The target was a leucine rich repeat variant from Pseudomonadota.

Target sequence: MSESSVTPTAEQIRAYKARELDDRLALALAVEPDEVTRHLIVFEEQWMQVRCYFARRLDLRPGEVDAFLADDDHVIRLCVAKRQDLSPEQIARCVADRDPNVRHAIARHPGLTEAQRAGLADDEDEIVRQAAARGPREMRTRQRPDQAVLVR

Starting minibinder: MEEQVKLLKRFAKRFLGEDYPIDEKKLKKRAKKILKKAKKEAPEVDLDDVKDDFNEALNIAVHRGKKIKSLDAFFDVLEDSLPEILEDLQQ

Structure prediction before any mutation:
């Protein structure tokens, strides 16, 4: 099944990029962002902070999680690597991530295979190895930061 | 406690740079303060889980223009972010 996709017009992209940081943060934290806004934040947003707050959302779609796992900034990949509802493919991407912080975030995920856990227990990074050796963590629900105070 | 202090030391070196001259007494003192507060306020919360949230907080602060070039600046961010992180992890 294809997901509905609304590709922004050039004018919508320009209007979005003209917004101030606080305005964009408010869009990322909105209760029900519209489809164009979701696309703009996931694919057109250059400020890492805006992408990060959006990446924390519990209601992310699988395609949005995939896009954030491909983000150049490891912090964004880290945000989604902490999700408890990752698919096996998404878990595998985090296990193979180039940044040890992302591998650390996934190292205790309950969905790791034994082979993946064994591999992380031999990871080049000591913090990753220590996390993997401790075994899977109990699943926890993380709340979306709906009312986060913006720090200037 | 000593293993978690070592974790915070490695984290600090990763963030500040492997060549950063760590003041061991200051690191131990500041790390223990954070660990005691975390244990008192959220005894069931694992520091390994908190580290990922600390990493987010540090990078957001840098993105907003904060200069985190010293051990003190590093721990200031950790201390400032800890209450919200603990609240989030307990809910």

All structures and binding effects described here are model predictions, not experimental findings.

## Binder positions 10, 14 and 89

Leucine in place of Arg10, glutamate in place of Arg14 and lysine in place of Leu89 were predicted to reduce affinity sharply relative to the parent sequence, the best design so far. The arginines had formed salt bridges with target Glu126 and Asp125, and Leu89 had rested against Arg142. No reliable complex emerged, possibly because favorable charge pairs had given way to repulsion.

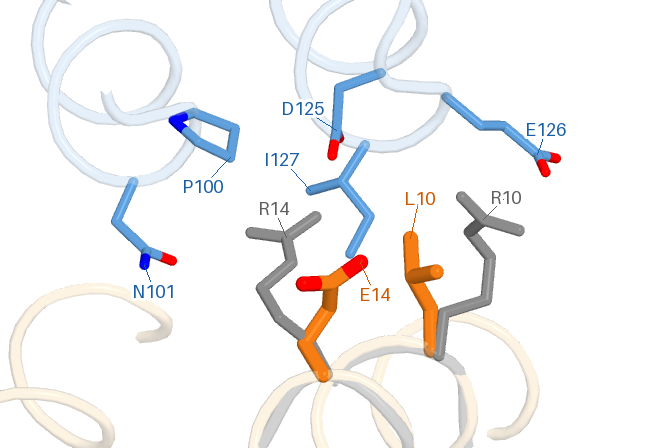
Leu10 and Glu14 on the parent pose near target Asp125 and Glu126, with old side chains gray, new ones orange and target residues blue. Throughout, dashed lines are the polar contacts of just the one model drawn; the text follows the consensus of the predictions, so the two can differ.

## Binder position 15

Here is what tyrosine in place of Phe15 did: it greatly lowered predicted affinity. This helix 1 phenylalanine had made no steady target contact, so the contacts did not explain why one added hydroxyl left the binder's placement uncertain.

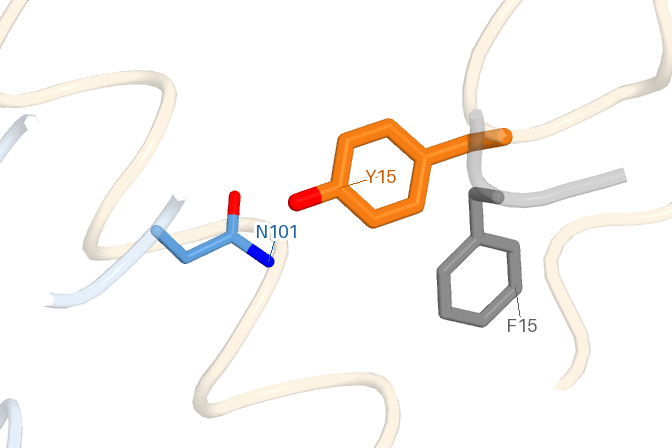
Tyrosine in place of Phe15, with target Asn101.

## Binder positions 7, 46 and 63

Predicted binding with valine in place of Leu7, histidine in place of Asp46 and tryptophan in place of His63 worsened greatly. Leu7 had touched target Ile127, Asp46 had paired with Arg108 and Arg134, and His63 had lain against Met48 and Gln49. Lost charge or altered fit could each have prevented a well-defined complex.

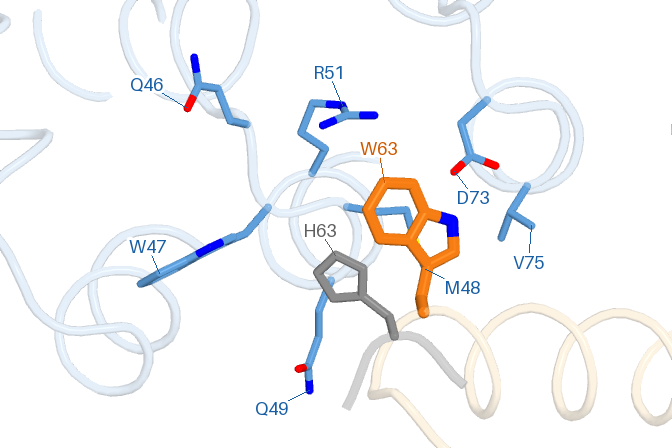
Tryptophan in place of His63 on the parent pose, near target Met48 and Gln49.

## Binder positions 49, 56 and 89

Consider tryptophan in place of Asp49, with aspartate in place of both Glu56 and Leu89. Predicted affinity was essentially unchanged, and the parent sequence was kept. Trp49 traded a salt bridge to target Arg137 for packing against Arg137 and Arg140. Asp56 kept the bridge to Lys82, lost that to Arg56 and hydrogen-bonded to His104, while Asp89 only grazed Arg142 and its neighbors. The binder shifted, and new bridges from its Asp52 and Asp53 may have offset the losses.

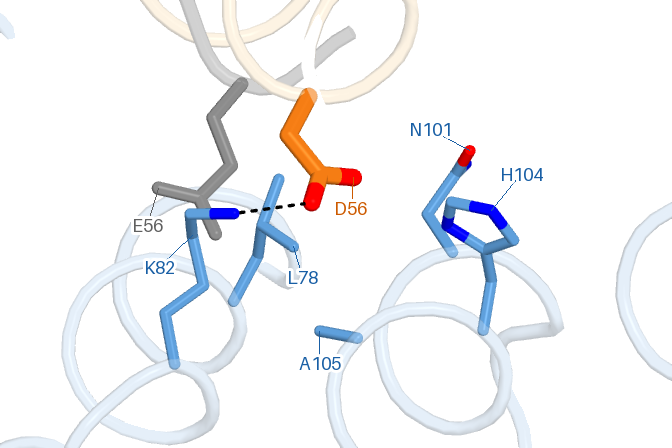
Aspartate in place of Glu56, with the parent laid onto the new pose, near target Leu78, Lys82 and His104.

## Binder positions 64, 89 and 91

Histidine in place of both Arg64 and Gln91, with aspartate in place of Leu89, was predicted to reduce affinity severely. The original residues had touched target Gln49, Gln143 and Arg142, respectively. The variant could not be placed reliably, although Asp89 had been tolerated in the previous combination.

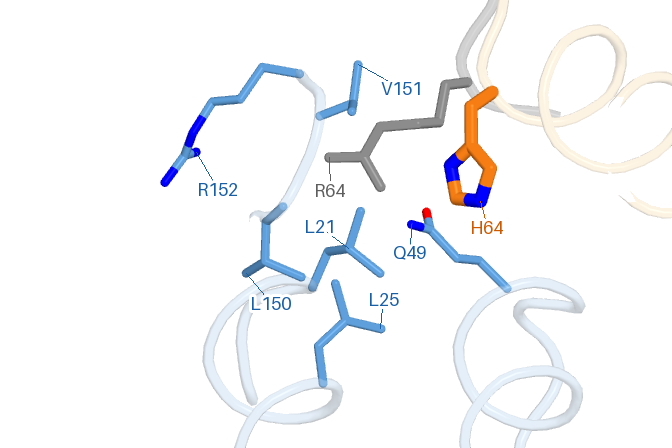
Histidine in place of Arg64 on the parent pose, near target Gln49 and Val151.

## Binder position 64

Asparagine in place of Arg64, on its own, lowered predicted affinity steeply. A shorter, neutral side chain replaced one that had leaned on target Gln49, but that modest contact hardly explained the loss of a defined complex.

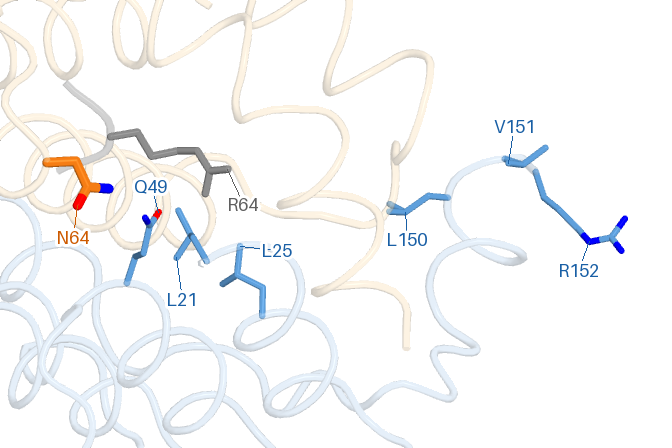
Asparagine in place of Arg64, near target Gln49 and Val151.

## Binder position 46

Predicted binding with asparagine in place of Asp46 worsened greatly, and no dependable arrangement was found. This loop aspartate had bridged target Arg108 and Arg134. Asparagine has nearly the same shape but no charge, which suggested that the negative charge itself mattered.

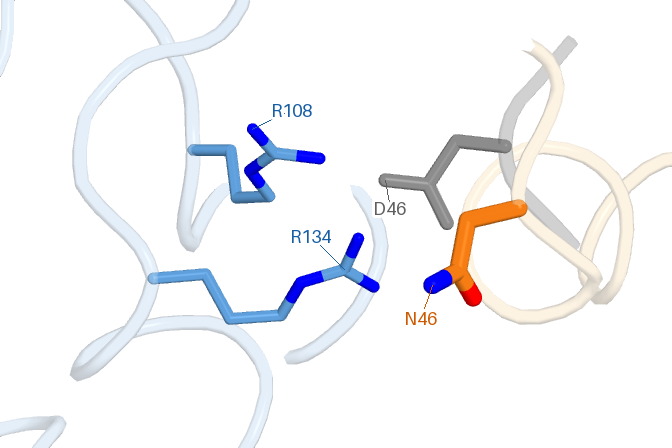
Asparagine in place of Asp46 on the parent pose, with target Arg108 and Arg134.

## Binder positions 44, 49 and 52

Consider histidine in place of Glu44, leucine in place of Asp49 and asparagine in place of Asp52. Predicted affinity fell far below that of the parent sequence. Glu44 had made a backbone hydrogen bond to target Arg140, Asp49 a salt bridge to Arg137, and Asp52 a hydrogen bond to His104. Removing three acids opposite a basic surface plausibly explained why the binder no longer settled.

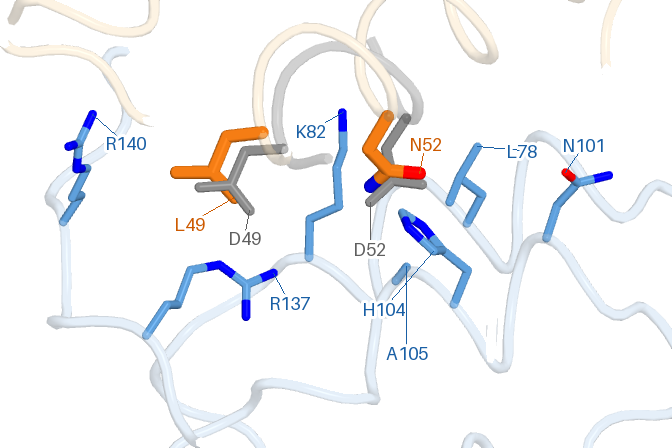
Leu49 and Asn52 on the parent pose, near target His104 and Arg137.

## Binder positions 4 and 55

Histidine in place of both Gln4 and Asn55 was predicted to enhance affinity greatly, and this variant became the parent sequence. His55, in helix 3, kept the hydrogen bond to target His74 and lay against Asn101, where asparagine had touched Leu78. His4 merely brushed Arg134, whereas glutamine had made no steady contact. Binder Lys6 gained a bridge to Glu126, and Arg10 switched to Asp125. A ring that both packs and hydrogen-bonds may have suited position 55, though neither substitution was tested alone.

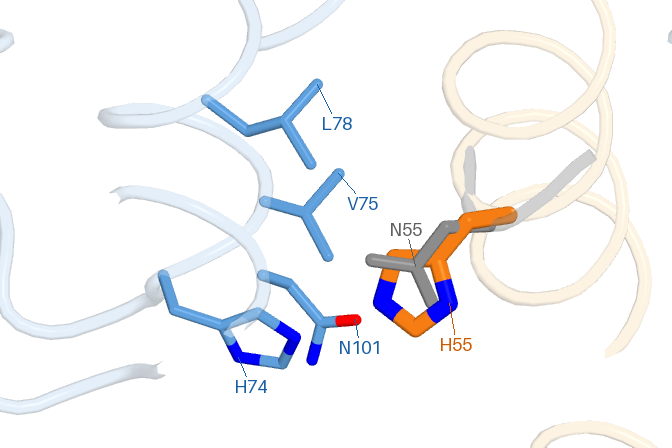
Histidine in place of Asn55, with target His74, Leu78 and Asn101.

## Binder positions 3 and 56

Here is what leucine in place of Glu3 and aspartate in place of Glu56 did: they lowered predicted affinity sharply. Glu3 had touched target Gln130, while Glu56 had reached across Cys52 and Cys79 and paired with Arg56 and Arg144. The complex became uncertain, perhaps through lost reach, although Asp56 had been accommodated earlier in a shifted pose.

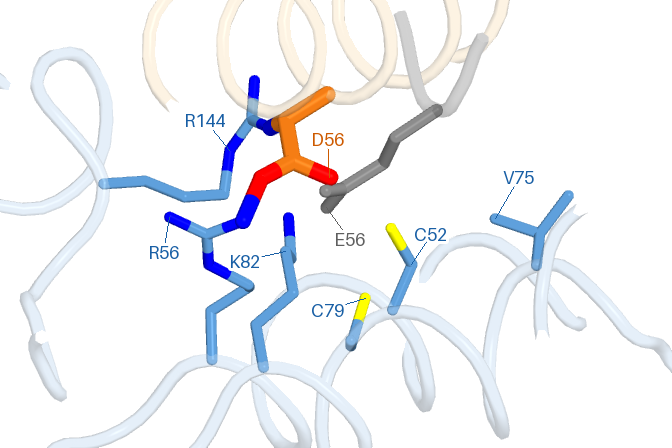
Aspartate in place of Glu56, near target Arg56, Cys79 and Arg144.

## Binder positions 53 and 56

Predicted binding with leucine in place of Asp53 and aspartate in place of Glu56 worsened greatly, leaving no convincing complex. Asp53 had only skimmed target Arg56 in this parent. The shortened acid at 56, shared with the previous variant, was a likely contributor but was never isolated.

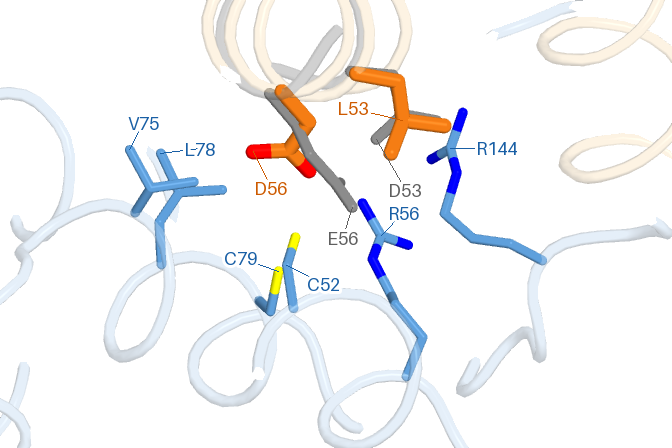
Leu53 and Asp56 on the parent pose, near target Arg56 and Arg144.

## Binder position 80

Consider glutamine in place of Asp80. Predicted affinity was neither appreciably raised nor lowered, and the parent sequence stayed. This helix 4 position went from no steady contact to a glancing one with target Val151, apparently too little to matter.

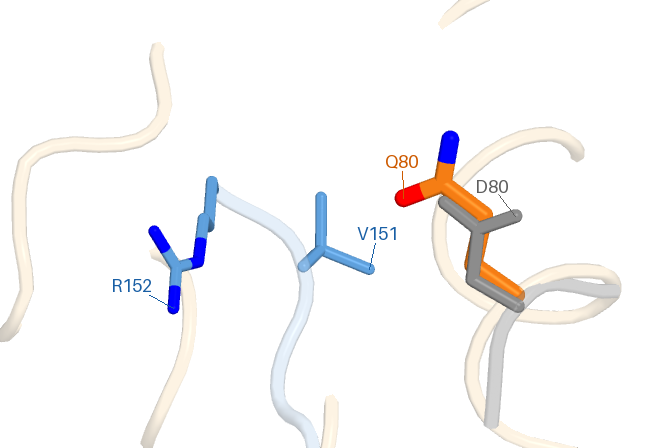
Glutamine in place of Asp80, with target Val151 and Arg152.

## Binder positions 46 and 53

Tyrosine in place of Asp46 and glutamate in place of Asp53 were predicted to reduce affinity severely, with no trustworthy binding mode. Asp53 had been marginal, but Asp46 had paired with target Arg108 and Arg137. Tyrosine could make neither bridge, consistent with a need for charge there.

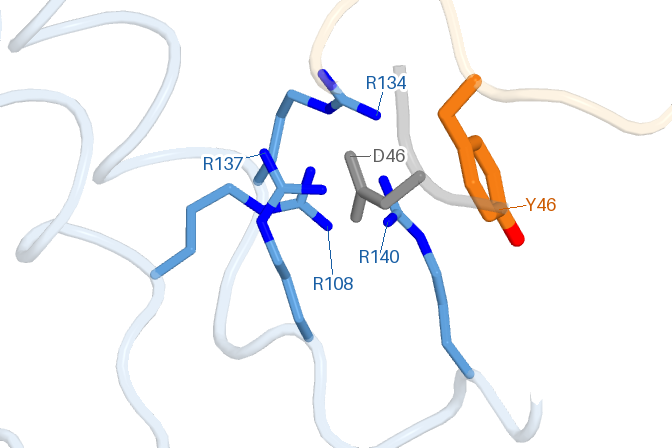
Tyrosine in place of Asp46, near target Arg108 and Arg137.

## Binder position 88

Glutamate in place of Asp88 raised predicted affinity and was carried forward. The aspartate in helix 4 had simply rested against target Arg142. Glutamate formed salt bridges with Arg56, Arg142 and Arg144, and its backbone hydrogen-bonded to that of Gln143. Binder Ala57 and Ile85 also met Leu150. One extra methylene apparently brought the charge within reach of the arginine cluster.

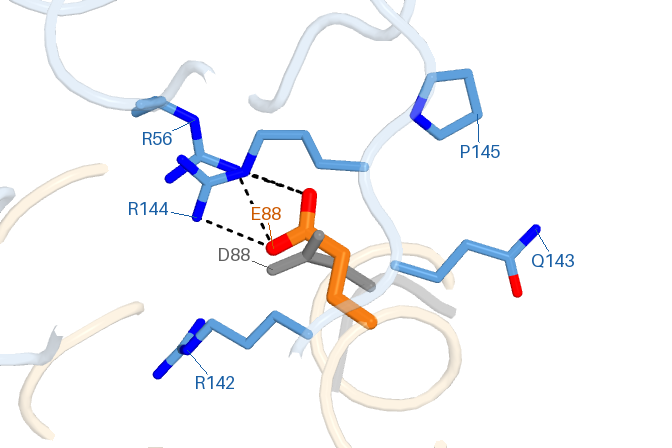
Glutamate in place of Asp88, with target Arg56, Arg142, Gln143 and Arg144.

## Binder positions 55, 59 and 84

Predicted binding with aspartate in place of His55, threonine in place of Asn59 and tryptophan in place of Glu84 worsened greatly. Asp55 hydrogen-bonded to target His74 and Asn101, and Thr59 kept Val75 while adding Met48. Trp84, however, lost glutamate's contact with Leu150, as did binder Ala57 and Ile85. Losing that nonpolar patch may have outweighed the new contacts.

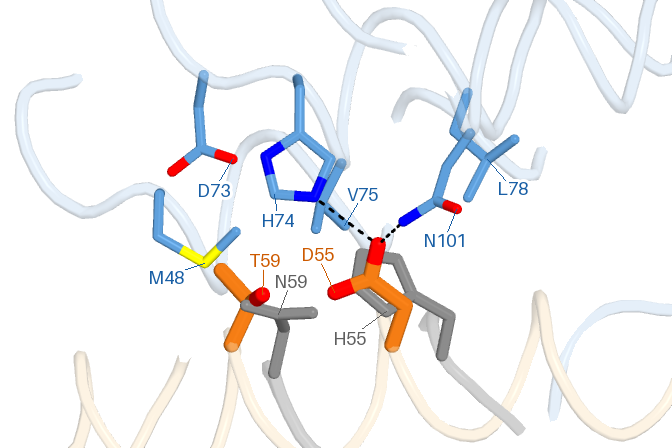
Asp55 and Thr59, with target Met48, His74, Val75 and Asn101.

## Binder positions 10, 52 and 53

Consider serine in place of Arg10, arginine in place of Asp52 and glutamate in place of Asp53. Predicted affinity dropped steeply, and the binder's position was unresolved. Arg10 had paired with target Asp125, Asp52 had hydrogen-bonded to His104, and Asp53 had bridged Lys82 and Arg142. Serine gave up a charge pair, and a bulky cation at 52 probably suited its basic surroundings poorly.

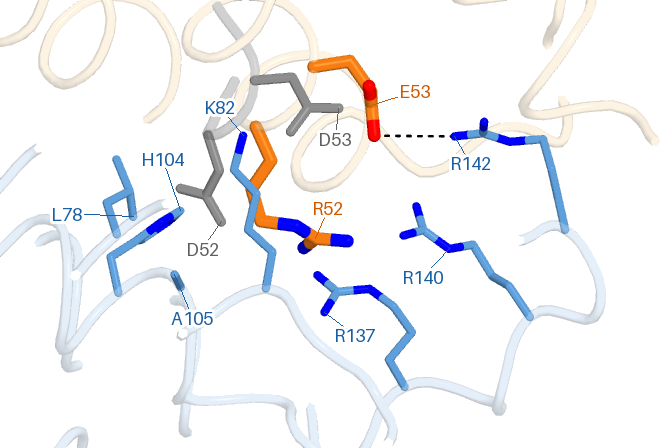
Arg52 and Glu53, near target Lys82, His104 and Arg142.

## Binder position 59

Alanine in place of Asn59 was predicted to reduce affinity. Both residues touched target Val75, and a few contacts appeared elsewhere, so the cause was unclear. The smaller side chain may have filled the space less well.

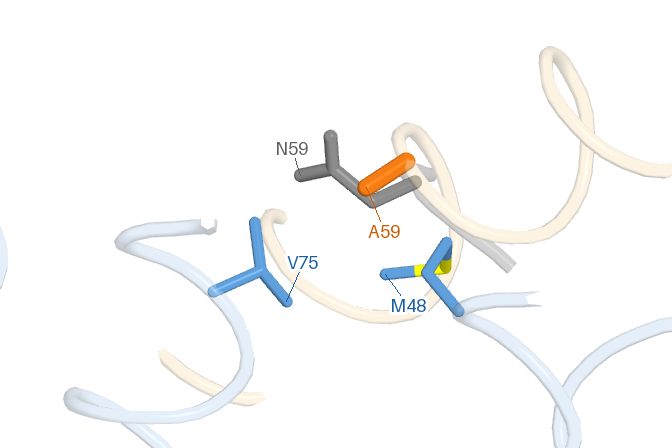
Alanine in place of Asn59, with target Met48 and Val75.

## Binder positions 11, 64 and 80

Here is what tyrosine in place of Phe11, glycine in place of Arg64 and glutamate in place of Asp80 did: they raised predicted affinity, and all were retained. Tyr11, like phenylalanine, only grazed the target. Gly64 gave up a hydrogen bond to the backbone of target Val151 and most contact with Gln49. Glu80, unlike aspartate, lay against Val151 and hydrogen-bonded to the Arg152 backbone, while binder Arg10 regained its bridge to Glu126. Glu80 may have taken over the hold on the target's tail, but credit could not be assigned.

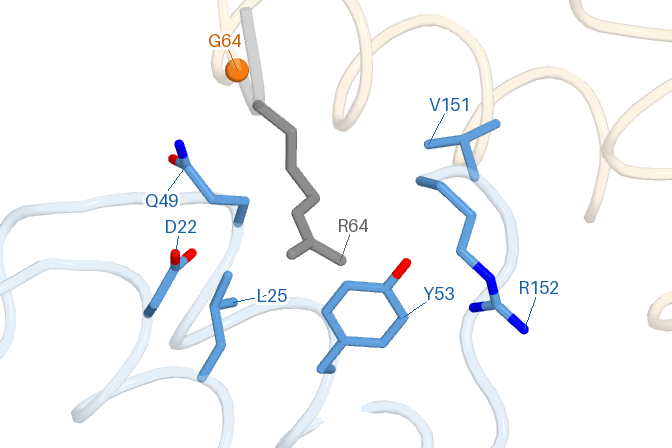
Glycine in place of Arg64, near target Gln49, Val151 and Arg152.

## The resulting design and the target's preferences

This last variant was the best overall, predicted to bind far better than the start through a confidently modelled interface. It carried His4, Tyr11, His55, Gly64, Glu80 and Glu88.

Final sequence: MEEHVKLLKRYAKRFLGEDYPIDEKKLKKRAKKILKKAKKEAPEVDLDDVKDDFHEALNIAVHGGKKIKSLDAFFDVLEESLPEILEELQQ

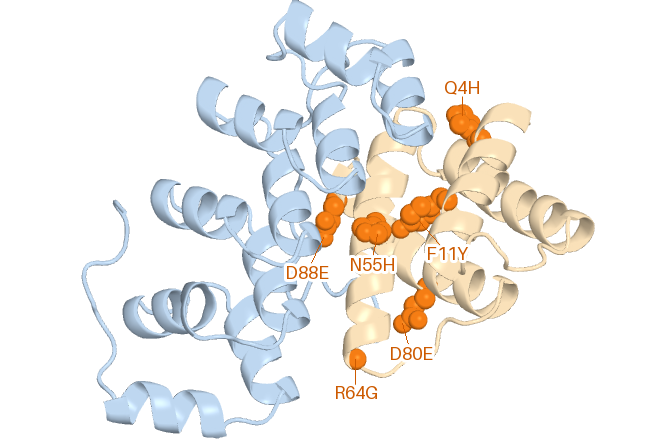
The final complex, with the target pale blue, the binder pale orange and substituted side chains as orange spheres.

The predictions favored acids facing the target's basic surface: aspartate at binder positions 46, 48, 52 and 53, and the longer glutamate at 56 and 88. Single substitutions supported charge at 46 and reach at 88 most directly. Arginines at 10 and 14 complemented target Asp125 and Glu126. The best design also placed histidine at 55 against target His74 and Asn101, asparagine at 59 against Val75, and Ala57, Glu80 and Glu84 along Leu150 and Val151.

The predictions argued against neutralizing Asp46, reversing interface charges, trimming Asn59 to alanine, or placing tyrosine at 15 or asparagine at 64. Aspartate at 56 and glycine at 64 were tolerated only in particular combinations.